The target is a sulfurtransferase TusA family protein from an unclassified Frankia, possibly a single domain of it.

Target sequence: MTPSDAGTSAADHSGHDDRAAGHTDHTGHGAAWDGSQLTVDARGHRCPLPVIELARRIREVDVNADLQLWADDPAAAYDIPAWCRMRANTLVATRELASGGTAYLVRRCS

Starting binder sequence: PEEEEEEEEMEDIMEEFEDLFLERIKNLSKREARKLFAQMFSSVAEKYPSYPEEFRKFREEMLRLLQ

Predicted starting complex, target first:
Amino acid sequence: MTPSDAGTSAADHSGHDDRAAGHTDHTGHGAAWDGSQLTVDARGHRCPLPVIELARRIREVDVNADLQLWADDPAAAYDIPAWCRMRANTLVATRELASGGTAYLVRRCS
Amino acid sequence: PEEEEEEEEMEDIMEEFEDLFLERIKNLSKREARKLFAQMFSSVAEKYPSYPEEFRKFREEMLRLLQ
């Protein structure tokens, strides 16, 4: 049987696993995580500037709070996780920004 | 005092630069490491054009170690 007929316009909401992540075409870049205490836009900057900005701004968030960093330098995909390990902070999540680049959610641990 | 704040800021920047650079070069050839250092330094120098003498000495020392 092929119930795949019209009833399910899958393109509309096809990515609904249990996570609320989905297709947020109109707000994805600016609303990756509304719960971060601080959002820092480091897009347009090359290594090591996104890490330096992260290191300077993480002091502005509370311990156990999150900083969201936006970066589009391909090196950031290596640099941000490495920095988190070196400084014993946690990289909680990453997500692609609709406008290009990646959002990194970093939790300050000390 | 303002001089102490600027020196501490640049020391923090140098520390992050050095630590990140040393981590990155673990997976690079010498030629790749030299190119990375030049690019990283150029980015920092562009943003912080008035960097202290210690940052200049750091640059000289790192370039010497790479050659």

Every structure and effect described here is a computed prediction, and none has been confirmed by experiment.

Problem: The template, meaning the best design so far, is initially the starting binder. Do E15D, E16R, L36Y and V44A make it stickier to the target?

Solution: No, it is predicted to be far less sticky, and the variant cannot be placed reliably. In the template, E16 on the binder's first helix rests against target A55, hydrogen-bonds to target W83 and forms a salt bridge with target R87, so reversing its charge is a plausible cause. V44A also trims a side chain touching target P48, while E15 and L36 contribute little direct contact.

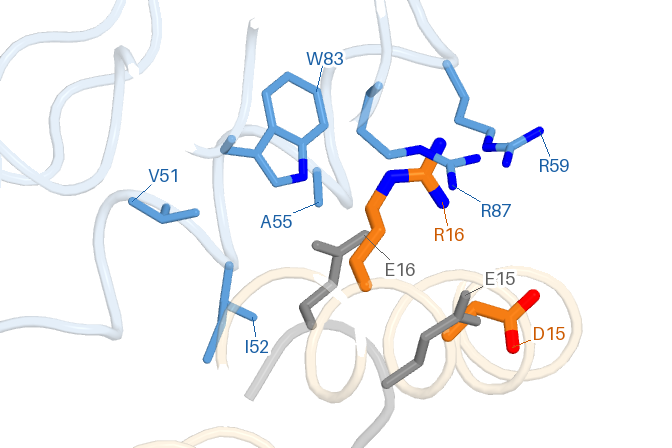
E16R and E15D near target A55, W83 and R87, with old side chains gray, new ones orange and target residues blue. Only one of the repeated predictions is pictured each time, with dashes for its possible hydrogen bonds; the text follows the consensus of the predictions, so the two can differ.

Problem: Up, down or flat: predicted binding after I13W, E15W and E16M?

Solution: Down, sharply. W13 still meets target I52, and W15 makes no lasting contact. M16 lies against target V51, I52 and W83 but cannot reproduce glutamate's hydrogen bond or salt bridge. Binder D19 also loses target R87. The added hydrophobic contact apparently does not repay these polar losses.

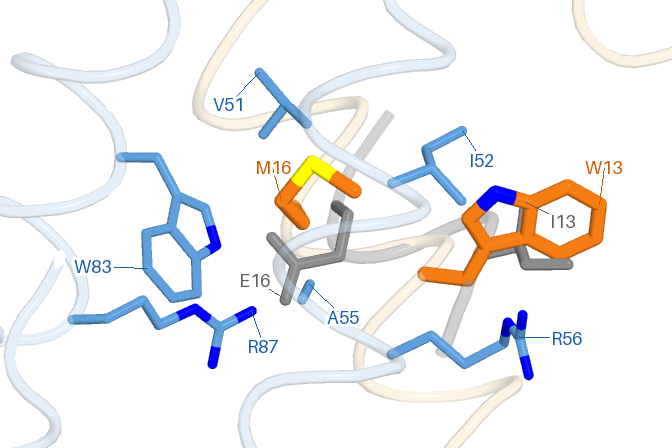
E16M and I13W with target V51, I52, W83 and R87.

Problem: Determine whether the E16R, E23L, L36M variant retains, exceeds or falls short of the template's predicted binding.

Solution: It falls far short. R16 puts a positive charge near target R59 and R87, so repulsion probably replaces attraction. Position 23 trades target M86 for A82, and M36 stays clear of the interface.

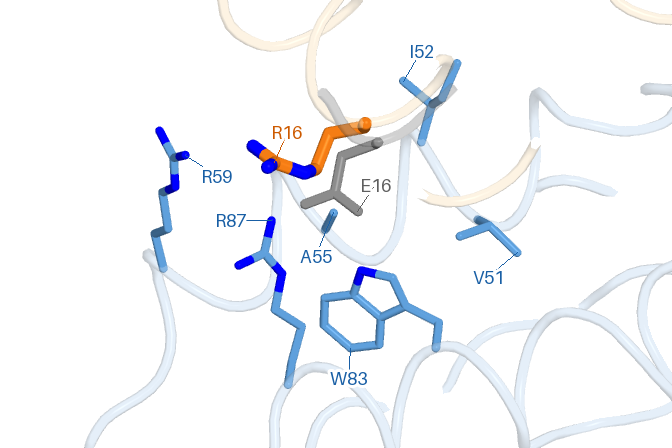
E16R with target I52, A55, R59 and R87.

Problem: Do Q39N, M40F and K47R, all on the second helix, make the binder stickier?

Solution: No, it is predicted to be about equally sticky. The shorter N39 gives up glutamine's contact with target R46 and its hydrogen bond to the target C47 backbone. F40 covers target C47 and P48 as methionine does, while R47 keeps target L49 and adds a salt bridge to target E53. Gains and losses may cancel.

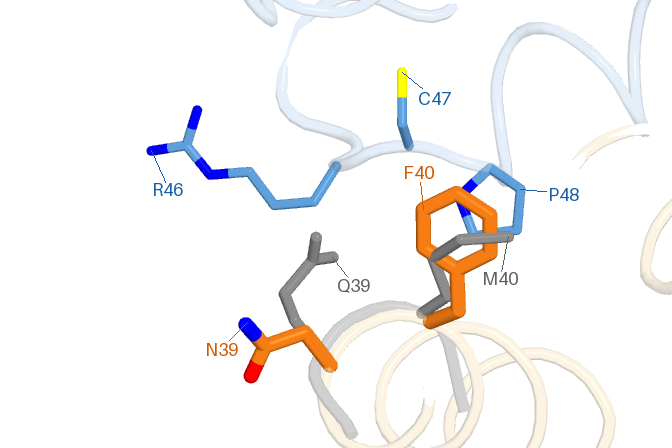
M40F and Q39N beside target R46, C47 and P48.

Problem: Is predicted binding up, down or flat after D12W, I13A and L20T?

Solution: Down. W12 exchanges a salt bridge with target R59 for contact along target A55, R56 and R59, and A13 still reaches target I52. L20 spans target P48, V51 and D79, whereas the smaller, polar T20 reaches only D79. Leaving that nonpolar patch less covered is a likely cost.

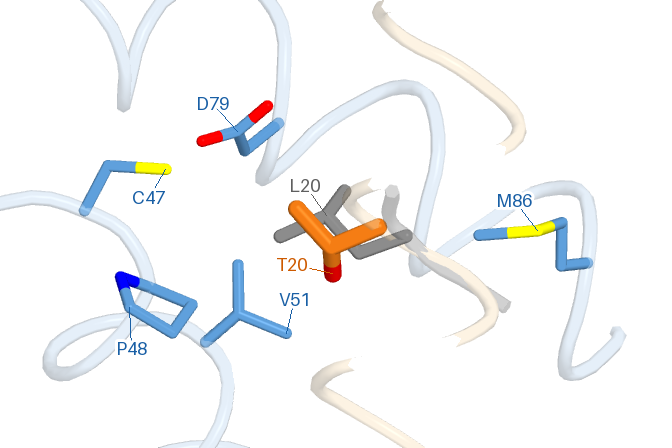
L20T with target P48, V51 and D79.

Problem: Does the D12S, E16G, L36M variant retain, exceed or fall short of the template's predicted binding?

Solution: It falls short by a wide margin. S12 keeps a hydrogen bond to target R59, and M36 remains out of contact. G16 has no side chain to engage target W83 or R87, and glycine tends to destabilize helices. Binder E15 picks up a salt bridge to target R87, apparently without making up for E16.

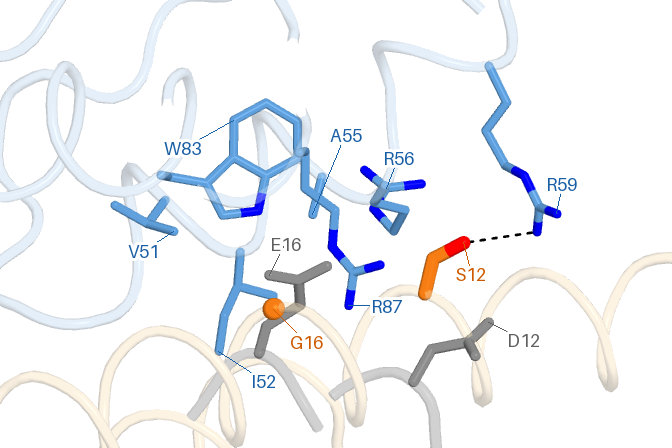
E16G and D12S with target R56, R59, W83 and R87.

Problem: Do F21V, S50Q and E53R make the binder stickier?

Solution: Yes, it is predicted to be stickier, and this variant becomes the template. These positions, in the binder's first helix, a loop and the third helix, have no lasting target contact before or after. Elsewhere, binder E23 gains a salt bridge to target R85 and binder Q39 loses its hydrogen bond. The contacts do not clearly explain the gain, which may be indirect.

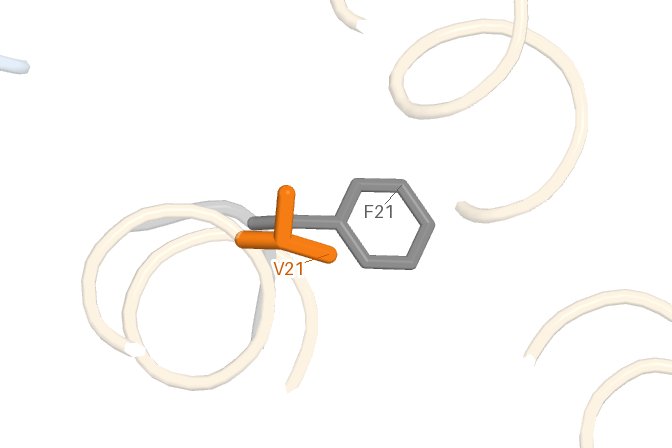
F21V, with no target residue close enough to be drawn.

Problem: Up, down or flat: predicted binding after E9A, D12G, F17V and K35A?

Solution: Far down. A9 and G12 remove the salt bridges to target R56 and R59, and binder D19 loses its own to target R87. V17 still touches target P48, and position 35 is away from the interface. Losing so much charge pairing at once, with a glycine inside the helix, probably contributes.

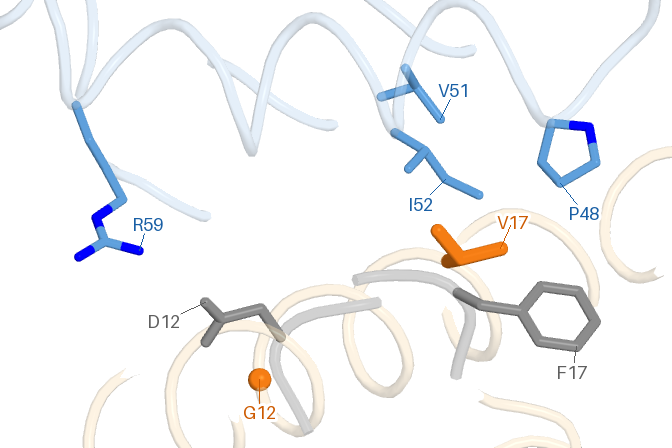
F17V and D12G with target P48, I52 and R59.

Problem: Determine whether the E9D, I13E, E15I, R24H variant retains, exceeds or falls short of the template's predicted binding.

Solution: It falls far short. D9 no longer reaches target R56. E13 takes over that salt bridge but sets a charge against the nonpolar target I52. H24 stays beside target Y78, yet offers target D79 only a hydrogen bond in place of arginine's salt bridge. I15 only grazes target R87, so positions 13 and 24 look the likelier causes.

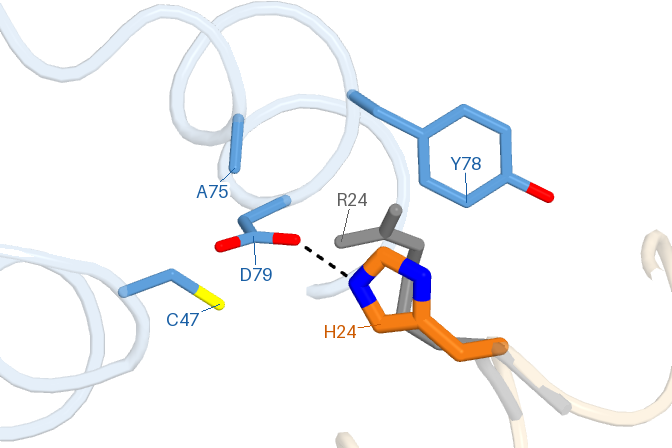
R24H with target Y78 and D79.

Problem: Do E9A, S43N, K47E and L65I make the binder stickier?

Solution: Yes, it is predicted to be stickier, and all four substitutions join the template. N43 keeps serine's hydrogen bond to the target C47 backbone, E47 lies against target L49 as lysine does, and I65 is outside the interface. A9 gives up the salt bridge to target R56, and binder E23 loses target R85, so neither pairing seems essential. An acid at 47 may suit this arginine-rich target, but the contacts reveal no clear source for the gain.

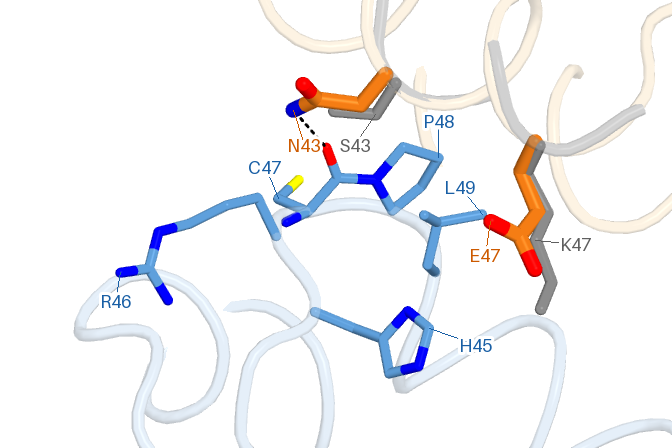
S43N and K47E beside target C47, P48 and L49.

Problem: Is predicted binding up, down or flat after I13L, E15M, D19E and N43R?

Solution: Down. R43 keeps the hydrogen bond to the target C47 backbone but brings its positive charge close to target R46, which may repel it. L13 holds target I52 while losing R56, and E19 keeps the salt bridge to target R87 with less side-chain packing. M15 remains peripheral.

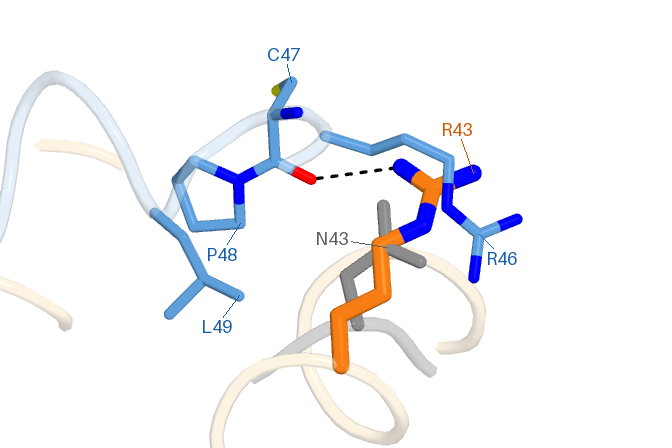
N43R beside target R46 and C47.

Problem: Does the L20I, R24Q, V44I, E47L variant retain, exceed or fall short of the template's predicted binding?

Solution: It falls far short. The neutral Q24 hydrogen-bonds to target D79 but loses the salt bridge and the contact with target Y78. I20 shifts from target P48 and D79 toward I52 and W83. I44 spreads onto target L49 and I52, and L47 keeps L49, while binder I13 and Y48 lose I52. The additions seem to displace existing packing, and the missing arginine probably matters too.

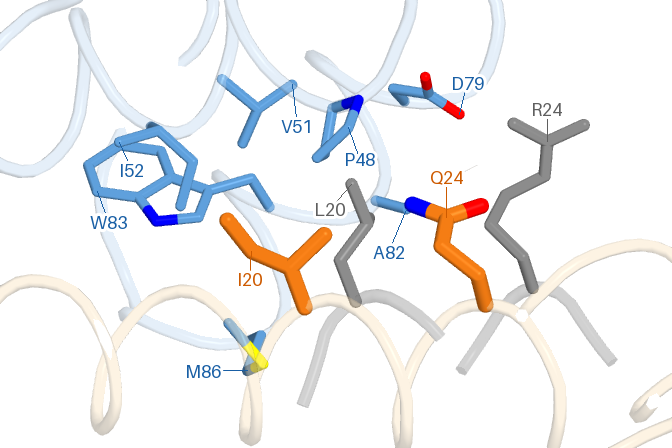
L20I and R24Q with target P48, V51, D79 and W83.

Problem: Do E15Q, F17V, E47Q and Y51F make the binder stickier?

Solution: No, it is predicted to be less sticky. V17 touches target P48 and I52, Q47 keeps target L49, and Q15 and F51 have no lasting contact. Binder D12 loses its salt bridge to target R59, and binder E16 leaves target A55, suggesting that the first helix settles differently without the phenylalanine ring.

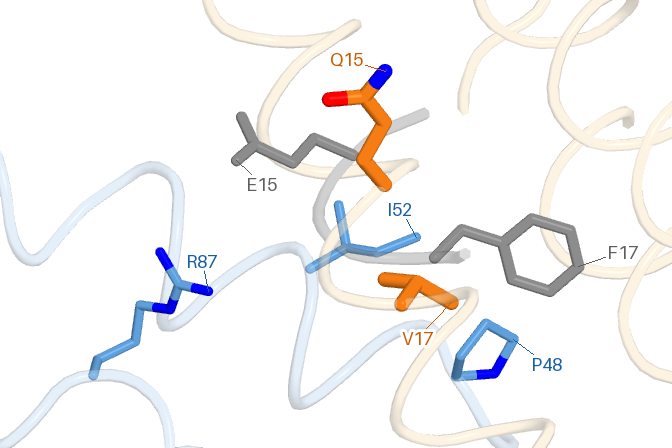
F17V and E15Q with target P48, I52 and R87.

Problem: Up, down or flat: predicted binding after E23H, R24P, V44E and Y48F?

Solution: Far down, and no dependable bound arrangement emerges. In the template, these positions meet target M86, Y78 and D79, P48, and I52, respectively. P24 removes the charge that pairs with target D79 and probably disrupts the helix, while E44 would put a charge against the nonpolar target P48. Either could be costly.

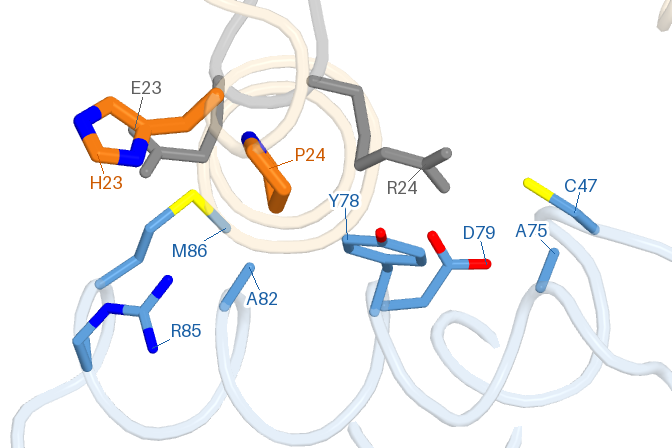
R24P and E23H, laid onto the template's pose, with target Y78, D79 and M86.

Problem: Determine whether the M14L, E15Q, F17V variant retains, exceeds or falls short of the template's predicted binding.

Solution: It falls short. Position 14 stays out of contact and position 15 only brushes target R87, leaving F17V as the main change at the interface. Although valine reaches target I52 as well as P48, it may cover the proline less well than a flat aromatic ring. The contacts alone do not account for the drop.

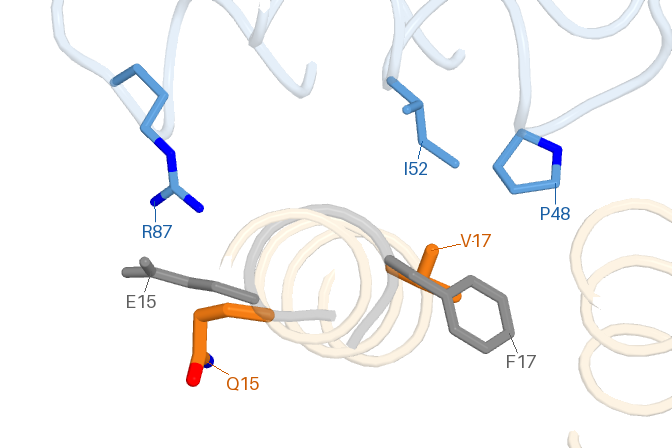
F17V and E15Q near target P48, I52 and R87.

Problem: Do E8Q, D12Q, L20F and E23Q make the binder stickier?

Solution: No, it is predicted to be about equally sticky, so the template stays. F20 keeps leucine's contacts with target P48, V51 and D79 and adds W83, suggesting room for a large hydrophobic side chain. Q12 lies along target R56 and R59 without a salt bridge, Q23 keeps target M86, and Q8 makes no contact.

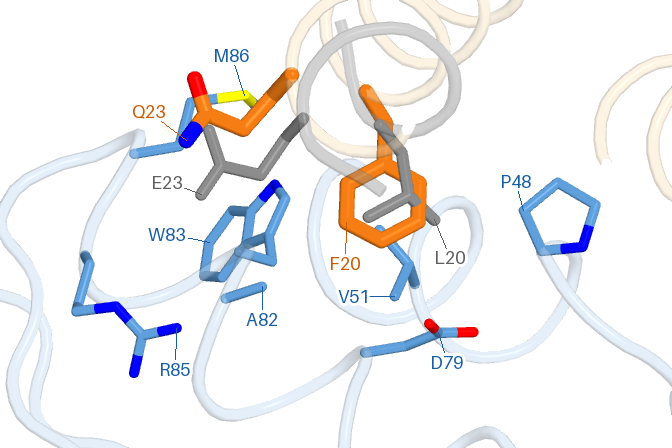
L20F and E23Q with target P48, V51, W83 and M86.

Problem: Is predicted binding up, down or flat after F17V, K30P, E47R and Y48F?

Solution: Down, steeply. R47 forms a salt bridge with target E53 but approaches the like-charged target R56, and F48 extends from target I52 to L49 and R56. V17 again meets target P48 and I52, while binder L20 loses P48. P30 is outside the interface but could disturb the second helix. Arginine at 47 is tolerated in an earlier variant, so it cannot simply be blamed here.

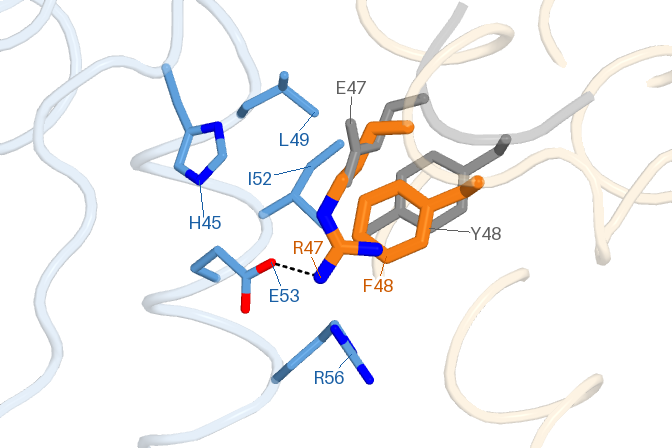
Y48F and E47R with target L49, I52, E53 and R56.

Problem: Does the M10F, E15Q, F17V, E32Q variant retain, exceed or fall short of the template's predicted binding?

Solution: It falls short. F10 and Q32 stay clear of the target, and Q15 remains marginal. V17 now leaves target P48 for I52, and binder I13 loses target R56. Every variant carrying F17V has weaker predicted binding, which points to the ring's value, though this substitution never appears alone.

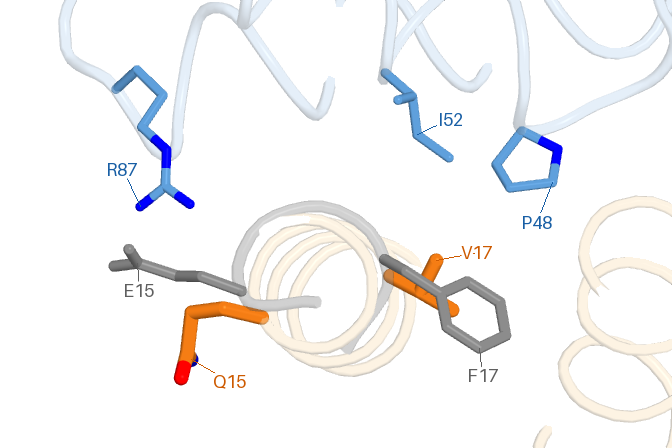
F17V and E15Q shown with target P48, I52 and R87.

Problem: Do E8L, F17D and E47F make the binder stickier?

Solution: No, it is predicted to be far less sticky, and it sits on the target differently. D17 and F47 lose the template's contacts with target P48 and L49, and L8 makes none. Putting a small acid where a ring covers proline plausibly undermines the original arrangement.

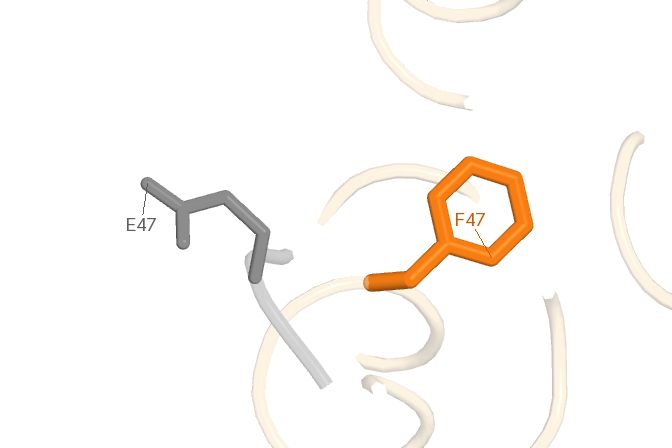
E47F, with the old binder laid onto the new pose and no target residue close enough to be drawn.

The best design overall carries F21V, S50Q and E53R together with E9A, S43N, K47E and L65I. It is predicted to bind better than the starting binder, and its interface is modelled with confidence.

Final binder sequence: PEEEEEEEAMEDIMEEFEDLVLERIKNLSKREARKLFAQMFSNVAEEYPQYPREFRKFREEMLRILQ

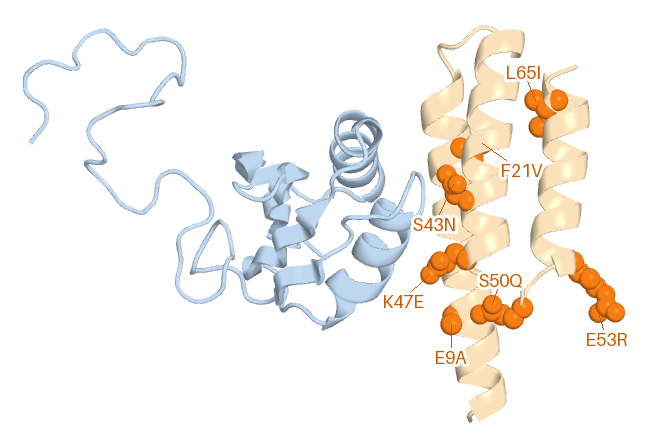
The final complex, with the target pale blue, the binder pale orange and side chains that differ from the start as orange spheres.

The predictions favor a binder that covers target P48, L49, V51 and I52 with nonpolar side chains and matches the charges around them, though every variant combines substitutions and individual roles are inferred. The first helix carries most of the interface, with isoleucine at 13, an aromatic ring at 17, and leucine or phenylalanine at 20. Its best-supported polar residues are E16, facing target W83 and R87, and R24, facing target Y78 and D79. D19 and D12 add pairings with target R87 and R59, although glutamine appears acceptable at 12 and the acid at 9 dispensable.

From the second helix and the loop after it, the favored design sets M40 and V44 against target P48, E47 against target L49 and Y48 against target I52, with a small polar residue at 43 hydrogen-bonding to the target C47 backbone. The predictions argue against positive charges at 16 or 43, charges on the nonpolar patch, smaller side chains at 17 or 20, replacing R24, and glycine or proline within the helices.